# Mutating a nanobody against a Peptidase M15A C-terminal domain-containing protein

The target was a Peptidase M15A C-terminal domain-containing protein from a hydrothermal vent metagenome.

Target sequence: MSLIFFKMDEFVCGCGCGRNEIDPGFVAILDKIRTTYYDRPLVVTSGYRCPEWDKKVGGKGNHPTGSAVDMLVSKGTNMYDFTQACFAMGIPRVIVYRDKPHIHIDTVADKPKGVFVL

Starting nanobody, numbered sequentially along the chain: EVQLVESGGGLVQPGGSLRLSCAASGRTISTLNMAWFRQAPGQEREFVAGIVVSEDTTLYADSVRGRFTNSRDNSKNTLYLQMNSLRAEDTAVYYCAAVDESRSLNIFAPSSYDYWGQGTLVTVSS

The predicted pose of the binder on its target:
């Protein structure tokens, strides 16, 4: 499947190490969400994280799998529509943050399905 | 087609201030996601500040939060970076970058941006 809106190297680890182990299948899901269900720009704030960086920023091991992403999505209508698009593509996990401008989604194996508020 | 021209760099002492400008032509900046990146010698380009049109949001690197202010003036088609409380580690070539606001992107990744200025040098030295 060719990507329409995302480039793979946009998911490189944010610490500057140059590592990028984002799952191409996961990126394809994000691209399909953008093209077919949400049809609005999607801004990535975090993609792949190396294990060292994930630990430093308080991560729980999701982003090192390459199957997690944080997106800048305003709360309210945009977030409603984005989460609806995520569910249409079978995304099992969504985390909303009270005090941050981004939303987390992942397809990490063996973790509970749900919408969580932190 | 889109052209970006940075200006406002120079030599400044620690604790000083500079205002960088990025004048855009070819398109109105209201249709562009725009960002500042910087590159010190021997380092990769690093994100400094960015404006996301679709979310009406400005994001900052942790290293500059509270010291730098990113803003734009649509009537002058210009993006600004006000840099206060400058430190030696802020020494770098600062680049303005832009991409169509309709693109999905990682705002922090240089590869997300299609248009780049030539850069303006900021040197912070006592």
């Amino acid at each position: 499947m060719s990507l329409i809106f995302f480039k793979m190297d946009e998911f490189v680890c944010g610490c500057g190490c140059g590592r990028n182990e984002i799952d191409p299948g996961f990126v394809a899901i994000l691209d399909k969400i953008r093209t077919t269900y949400y049809d609005r720009p999607l801004v990535v704030t975090s993609g792949y994280r190396c294990p060292e960086w994930d630990k430093k920023v308080g991560g729980k091991g999701n982003h090192p799998t390459g199957s997690a992403v944080d997106m800048l999505v305003s709360k309210g209508t945009n977030m409603y529509d984005f989460t609806q698009a995520c569910f249409a593509m079978g995304i099992p996990r969504v985390i909303v943050y009270r005090d941050k401008p981004h939303i987390h989604i992942d397809t990490v194996a063996d973790k509970p399905k749900g919408v969580f508020v932190l | 087609e889109v052209q970006l021209v940075e200006s406002g760099g120079g030599l400044v002492q620690p604790g000083g201030s500079l205002r960088l400008s990025c004048a855009a032509s070819g398109r109105t900046i209201s249709t562009l996601n725009m960002a500042w990146f910087r590159q010190a010698p021997g380092q990769e380009r690093e994100f400094v500040a960015g404006i996301v049109v679709s979310e009406d949001t400005t994001l900052y690197a942790d290293s500059v939060r509270g010291r730098f202010t990113n803003s734009r003036d649509n009537s002058k088609n210009t993006l600004y970076l006000q840099m206060n409380s400058l430190r030696a580690e802020d020494t770098a070539v600062y680049y303005c970058a832009a991409v169509d606001e309709s693109r999905s992107l990682n705002i922090f990744a240089p590869s997300s941006y299609d248009y780049w200025g030539q850069g303006t040098l900021v040197t912070v030295s006592s």

All structures here were modeled, so every effect on binding is a prediction rather than a measurement.

## p.Ser102Tyr/p.Ser104Phe/p.Asp114Gln

The mutant p.Ser102Tyr/p.Ser104Phe/p.Asp114Gln was predicted to be strongly deleterious, and its complex could not be modeled reliably. In the starting CDR3 loop, Ser104 had nestled among target Phe5, Phe6, Arg34 and Leu42, hydrogen-bonding to the last two. The backbone of Ser102 had also bonded to target Arg34, while Asp114 formed a salt bridge with target Lys7. Crowding by the new rings or loss of the charge could have been responsible. The starting nanobody remained the working design.

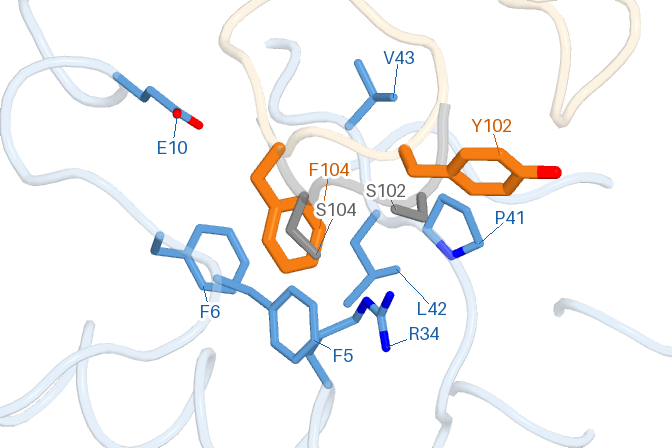
The p.Ser104Phe and p.Ser102Tyr sites near target Phe5, Phe6, Arg34 and Leu42, with old side chains gray, new ones orange and target residues blue. In every panel, a dashed line is a polar contact in that particular model; the description keeps to bonds found in a majority of the models.

## p.Glu101Arg/p.Ser104Val/p.Ile107Arg

A strongly deleterious effect was predicted for p.Glu101Arg/p.Ser104Val/p.Ile107Arg, which yielded no dependable binding geometry and was dropped. In CDR3, Glu101 had only grazed target Pro41, but Ile107 had rested against target Val43 and made a backbone hydrogen bond with target Val44. Arginine probably suited that nonpolar strand surface poorly, and valine lacked the hydroxyl of Ser104, though the effects could not be separated.

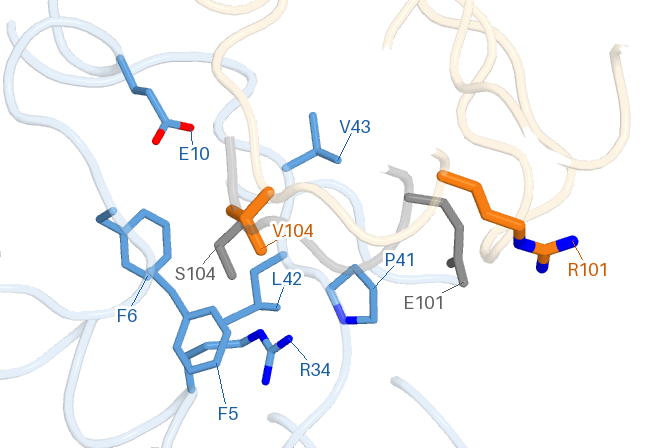
The p.Ser104Val and p.Glu101Arg sites with target Phe5, Arg34, Pro41 and Leu42.

## p.Arg103Ser

The single mutation p.Arg103Ser was predicted to be beneficial and entered the working design. Arg103 in CDR3 had formed a salt bridge with target Glu10 while lying near the like charge of target Lys7. Serine gave up both and merely brushed target Phe5.

Other contacts shifted too. Binder Leu59 gained contact with target Pro101, and binder Leu105 with target Val43 and Glu10. Binder Ser102 and Ser104 lost their bonds to target Arg34, and Ser104 also left target Phe6. Relief of repulsion may have helped, but this mixed exchange offered no clear explanation.

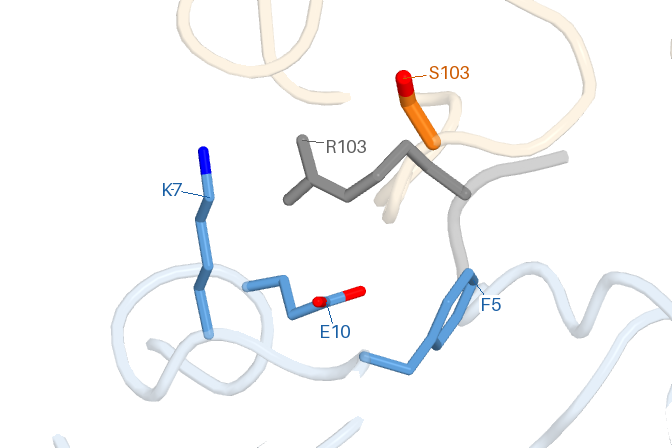
The p.Arg103Ser site with target Phe5, Lys7 and Glu10.

## p.Glu55Ala

On its own, p.Glu55Ala was predicted to be strongly deleterious, leaving the nanobody's placement uncertain, so glutamate stayed. Glu55 in CDR2 had lain against target Leu72 and Val73 and hydrogen-bonded to target Ser74 and Asn78. Alanine has neither the reach nor the carboxylate for this, which suggested that Glu55 anchored the loop.

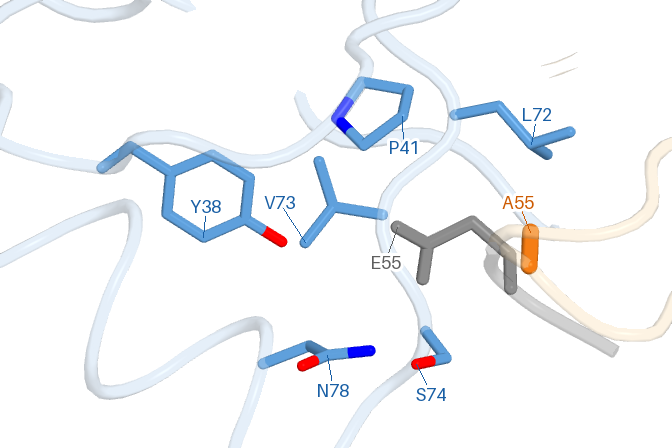
The p.Glu55Ala site with target Leu72, Val73, Ser74 and Asn78.

## p.Ser104Thr

Although chemically conservative, p.Ser104Thr was predicted to be strongly deleterious and was not kept. In this Ser103 background, the only steady contact of binder Ser104 had been target Phe5. Threonine retained the hydroxyl and added a methyl group, yet no trustworthy complex emerged. The contacts did not reveal why.

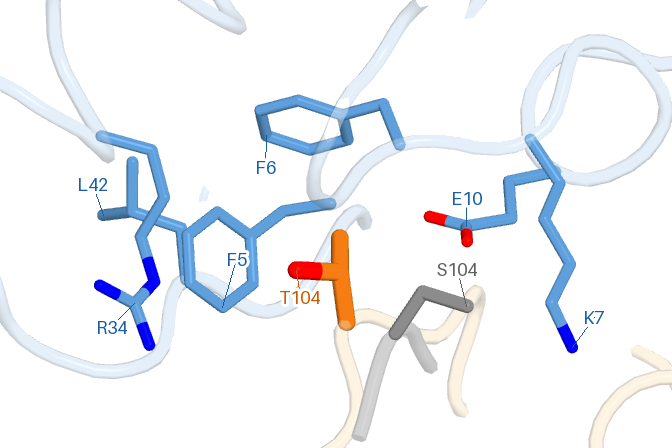
The p.Ser104Thr site with target Phe5, Phe6, Arg34 and Leu42.

## p.Ser103Arg/p.Ser104Thr/p.Leu105Phe

The combination p.Ser103Arg/p.Ser104Thr/p.Leu105Phe was predicted to be strongly beneficial and became the working design. Restored Arg103 recovered its salt bridge to target Glu10, still close to target Lys7. Thr104 fitted against target Phe5, Phe6 and Leu42, hydrogen-bonding to target Arg34 and the Leu42 backbone. Phe105 kept leucine's contact with target Val43 and backbone pairing with Val44, and traded a bond to target Glu10 for backbone pairing with Leu42.

The same threonine that had fared badly alone was now well seated, so its effect evidently depended on its neighbors. Together the three residues may have held CDR3 in register along the target strand, but none could claim the gain individually.

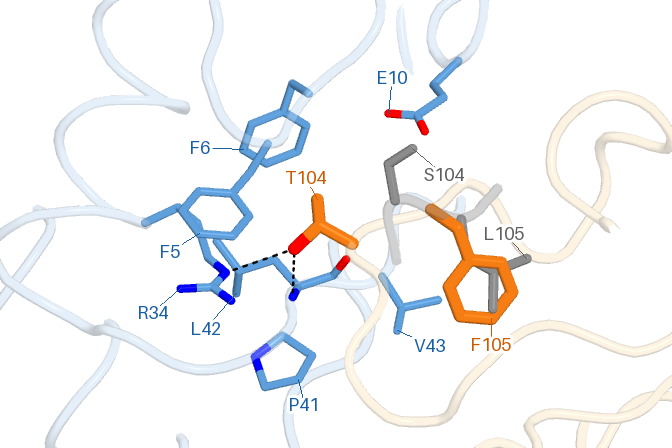
The p.Ser104Thr and p.Leu105Phe sites with target Phe5, Phe6, Arg34, Leu42 and Val43.

## p.Ala109Leu/p.Ser111Ile

The prediction for p.Ala109Leu/p.Ser111Ile was beneficial, and both CDR3 mutations were carried forward. Ala109 had made no lasting contact, whereas leucine reached target Glu10 and Val12. Ser111 had only skimmed target Asp9, whereas isoleucine settled against it. Binder Ser112 also gained a hydrogen bond to target Glu10. Even acidic residues offer carbon atoms to lean on, and the larger side chains plausibly covered more of this helical patch.

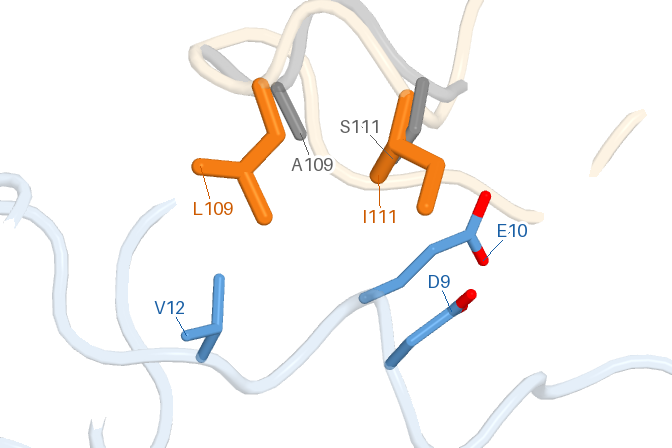
The p.Ala109Leu and p.Ser111Ile sites with target Asp9, Glu10 and Val12.

## p.Ser54Thr/p.Ser102Lys/p.Phe105Leu

Predicted to be strongly deleterious, p.Ser54Thr/p.Ser102Lys/p.Phe105Leu was discarded. Thr54 in CDR2 touched target Pro41 more firmly than serine had, Lys102 remained in marginal contact with target Arg34 and Pro41, and Leu105 kept phenylalanine's partners. Binder Glu55 lost its backbone hydrogen bond to target Ser74. A positive charge near target Arg34 or the missing ring may have mattered, but such modest contact changes did not explain so large a drop.

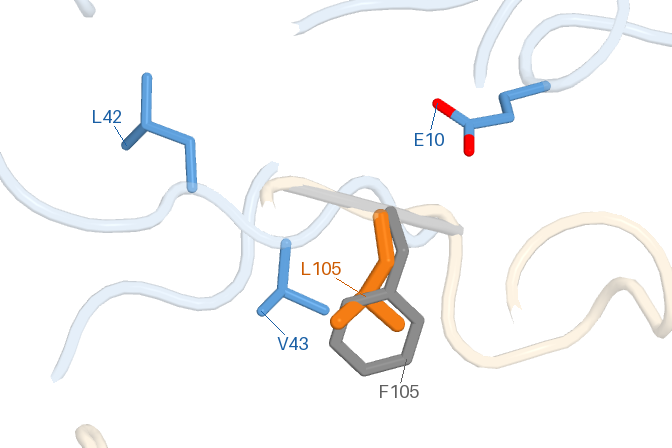
The p.Phe105Leu site with target Glu10, Leu42 and Val43.

## p.Leu59Ile/p.Asn106Leu/p.Ile107Asn

The mutant p.Leu59Ile/p.Asn106Leu/p.Ile107Asn was predicted to be strongly deleterious and, with no credible docked arrangement, was set aside. Leu59 in CDR2 had contacted target Leu72 and Pro101. Asn106 in CDR3 had touched target Glu10 and Val44 and hydrogen-bonded to the Glu10 backbone, which a leucine side chain cannot do. Meanwhile, polar asparagine replaced the isoleucine facing target Val43. Reversing this polar and nonpolar pattern was a likely, though unproven, cause.

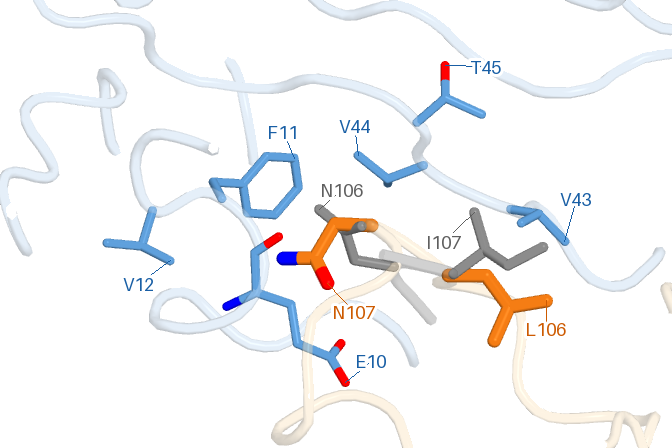
The p.Ile107Asn and p.Asn106Leu sites, overlaid on the working design's pose, with target Glu10, Val43 and Val44.

## p.Glu55Val/p.Thr104Pro/p.Ile111Ser

For p.Glu55Val/p.Thr104Pro/p.Ile111Ser, the predicted effect was strongly deleterious, and the binding mode was unresolved. Valine removed the carboxylate that had engaged target Ser74 and Asn78. Proline removed the hydroxyl near target Arg34 and Leu42 and would constrain the backbone, while serine offered less surface to target Asp9. The earlier alanine mutant suggested that losing Glu55 might have sufficed. None was retained.

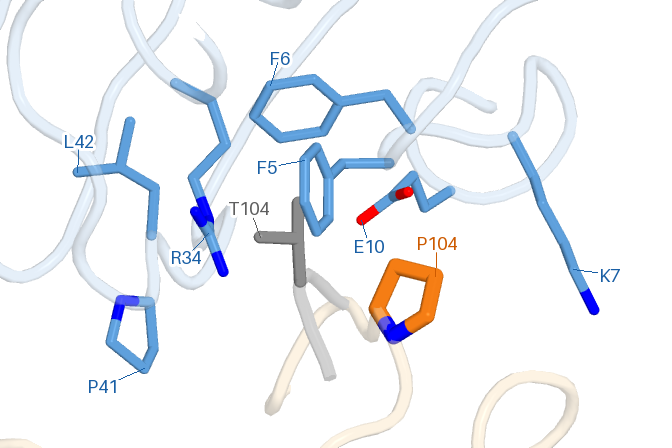
The p.Thr104Pro site with target Phe5, Phe6, Arg34 and Leu42.

## p.Ser102Asn/p.Leu109Arg

The pair p.Ser102Asn/p.Leu109Arg was predicted to be strongly deleterious and was rejected. Asn102, like serine, scarcely reached target Arg34 and Pro41. Arg109 kept leucine's contact with target Val12 but not Glu10, and binder Ser112 lost its hydrogen bond to that glutamate. No new salt bridge appeared despite the acidic neighborhood, hinting that a nonpolar fit served position 109 better, although Asn102 could have contributed.

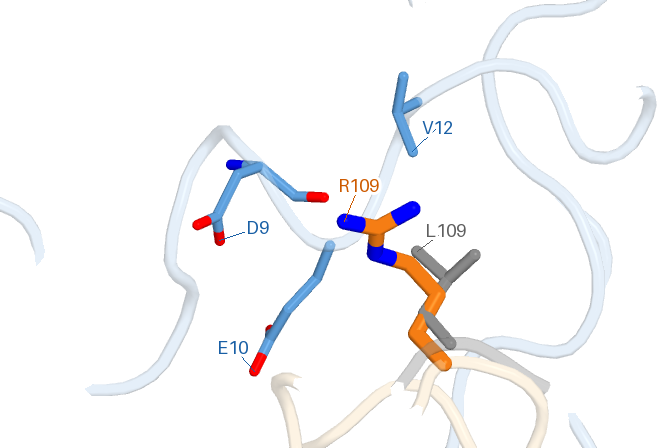
The p.Leu109Arg site with target Asp9, Glu10 and Val12.

## p.Thr57Val/p.Phe105Ile/p.Ile107Asn

Modeling predicted p.Thr57Val/p.Phe105Ile/p.Ile107Asn to be strongly deleterious and gave no convincing complex, so the working design stood. Thr57 in CDR2 had touched target Leu72, while Phe105 and Ile107 had both contacted target Val43 and paired with the strand's backbone. Removing the ring and introducing an amide may have weakened the nonpolar cover over that pairing.

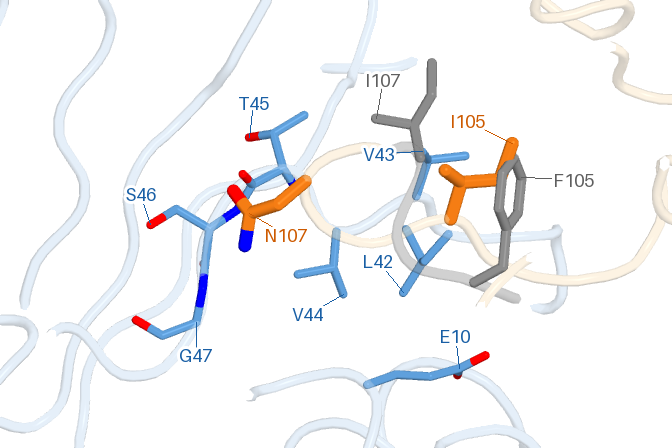
The p.Ile107Asn and p.Phe105Ile sites, superposed on the working design's pose, with target Leu42, Val43 and Val44.

## p.Thr57Val

Tested alone, p.Thr57Val was predicted to be neutral and was not adopted. Valine, nearly the same shape as threonine, maintained the contact with target Leu72. The hydroxyl thus seemed dispensable, pointing to the CDR3 mutations as the likelier trouble in the preceding mutant.

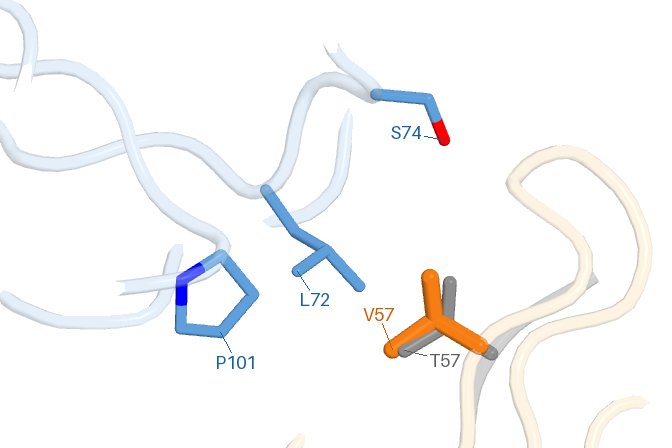
The p.Thr57Val site with target Leu72, Ser74 and Pro101.

## p.Ile107Leu

A neutral effect was predicted for p.Ile107Leu, and isoleucine stayed. Leucine preserved the backbone bond to target Val44 but lost contact with Val43. Binder Val52 and Thr57 also lost touch with target Val43 and Leu72, respectively. Backbone pairing and nonpolar character apparently mattered more here than exact shape.

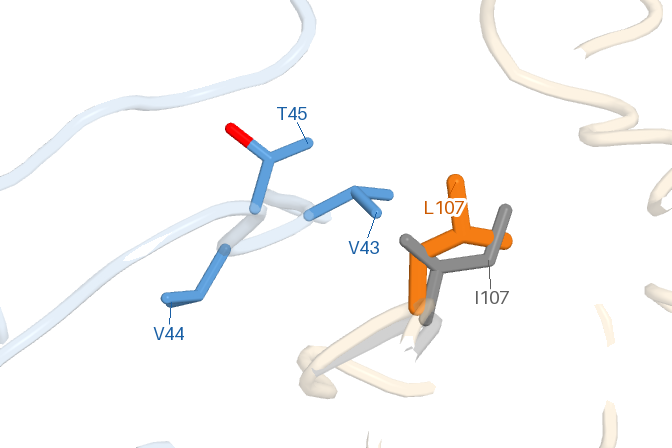
The p.Ile107Leu site with target Val43, Val44 and Thr45.

## p.Ser54Gly/p.Thr57Ile/p.Phe105Tyr

The mutant p.Ser54Gly/p.Thr57Ile/p.Phe105Tyr was predicted to be deleterious and went no further. Tyr105 reproduced phenylalanine's contacts. Gly54 lost serine's faint contacts with target Pro41 and Val43, Ile57 held target Leu72 only weakly, and binder Val52 lost that leucine. Looser CDR2 packing was a reasonable explanation, though a cost from the tyrosine hydroxyl was not excluded.

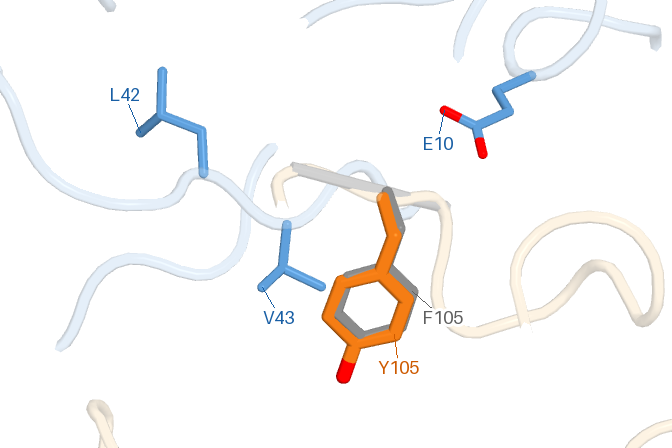
The p.Phe105Tyr site with target Glu10, Leu42 and Val43.

## p.Glu55Met/p.Phe105Val/p.Ile111His

Together, p.Glu55Met/p.Phe105Val/p.Ile111His were predicted to be strongly deleterious and were not kept. Met55 still lay along target Leu72, Val73 and Ser74 but made none of glutamate's hydrogen bonds. Val105 retained only the backbone bond to target Val44. Binder Val52 and Thr57 lost packing contacts, and Arg103 lost its salt bridge. His111 added a hydrogen bond to the target Asp9 backbone, seemingly too little to offset losses in both loops.

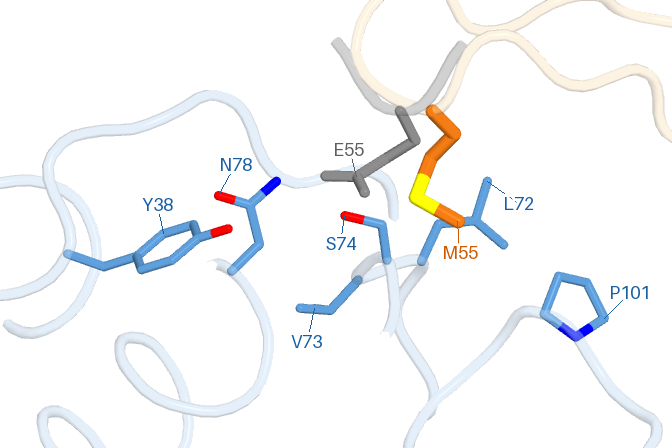
The p.Glu55Met site with target Leu72, Val73, Ser74 and Asn78.

## p.Leu59Tyr/p.Ser102Thr

The double mutant p.Leu59Tyr/p.Ser102Thr was predicted to be strongly deleterious, leaving the working design unchanged. Tyr59 kept leucine's partners, target Leu72 and Pro101, and Thr102 stayed as peripheral as serine. However, binder Val52 lost target Val43, and binder Glu55 lost its backbone bond to target Ser74. The bulkier ring may have nudged CDR2 aside, but it was never tested alone.

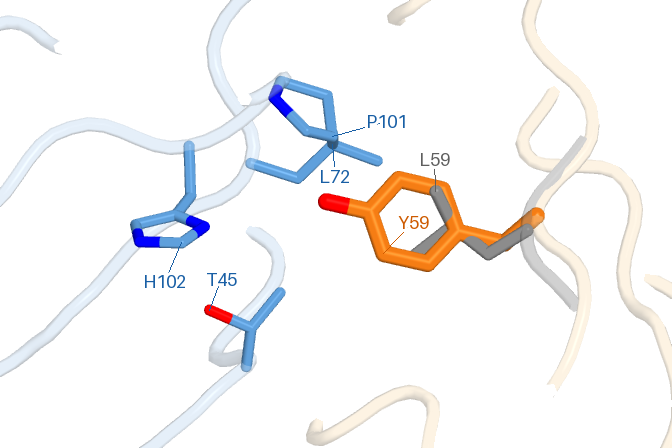
The p.Leu59Tyr site with target Thr45, Leu72, Pro101 and His102.

## p.Arg103Lys

Despite conserving charge, p.Arg103Lys was predicted to be deleterious, so arginine was retained. Lysine stayed near target Lys7 but lost the salt bridge to target Glu10, apparently keeping the repulsion without the compensation. This fitted the earlier result for serine, which had shed both interactions, albeit in a different background.

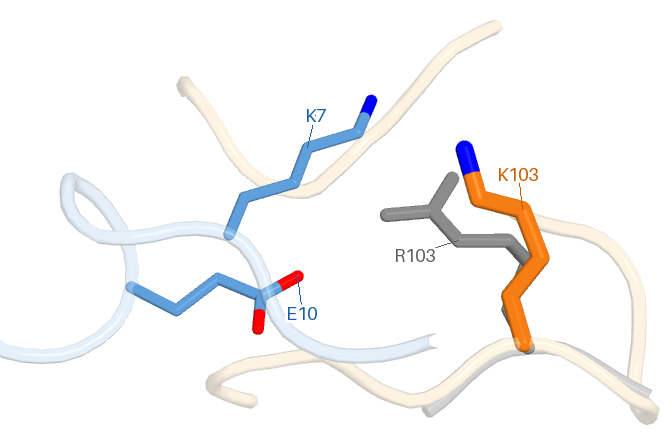
The p.Arg103Lys site with target Lys7 and Glu10.

## The resulting design and what the target wanted

The best design overall carried p.Ser104Thr/p.Leu105Phe/p.Ala109Leu/p.Ser111Ile, with Arg103 back in place. Its interface was modeled with confidence, and the combined change was predicted to be strongly beneficial relative to the start.

Final sequence: EVQLVESGGGLVQPGGSLRLSCAASGRTISTLNMAWFRQAPGQEREFVAGIVVSEDTTLYADSVRGRFTNSRDNSKNTLYLQMNSLRAEDTAVYYCAAVDESRTFNIFLPISYDYWGQGTLVTVSS

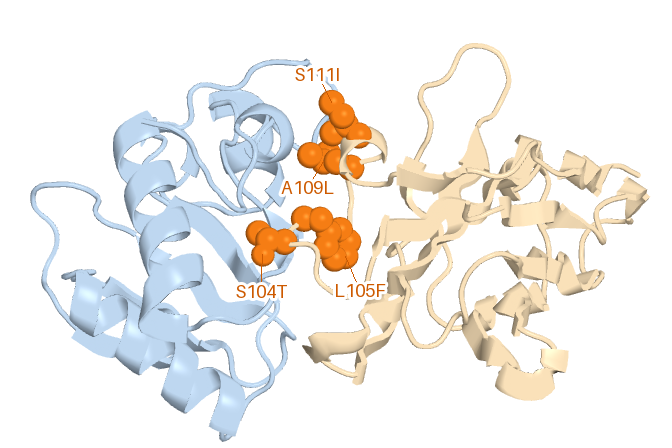
The whole final complex, with the target pale blue, the binder pale orange and side chains that differ from the start as orange spheres.

The predictions favored a CDR3 whose backbone paired with target Leu42 and Val44, with Phe105 and isoleucine or leucine at 107 beside the strand, and Phe108 against target Thr45. Binder Thr104 supplied a small hydroxyl-bearing side chain near target Phe5, Phe6 and Arg34, but was favored only alongside Arg103 and Phe105. Around target Asp9, Glu10 and Val12, the preferred arrangement combined polar contacts from binder Arg103, Asn106 and Ser112 with nonpolar cover from Leu109 and Ile111.

In CDR2, the predictions favored Glu55 for its hydrogen bonds to target Ser74 and Asn78, with Val52, Leu59 and threonine or valine at 57 surrounding target Leu72.

They disfavored removing the binder's Glu55 carboxylate or putting lysine at 103. With less certainty, because these mutations only came in combinations, they also argued against polar residues at 107, arginine at 109, aliphatic replacements for Phe105, larger residues at 102, and side chains without a hydroxyl at 104.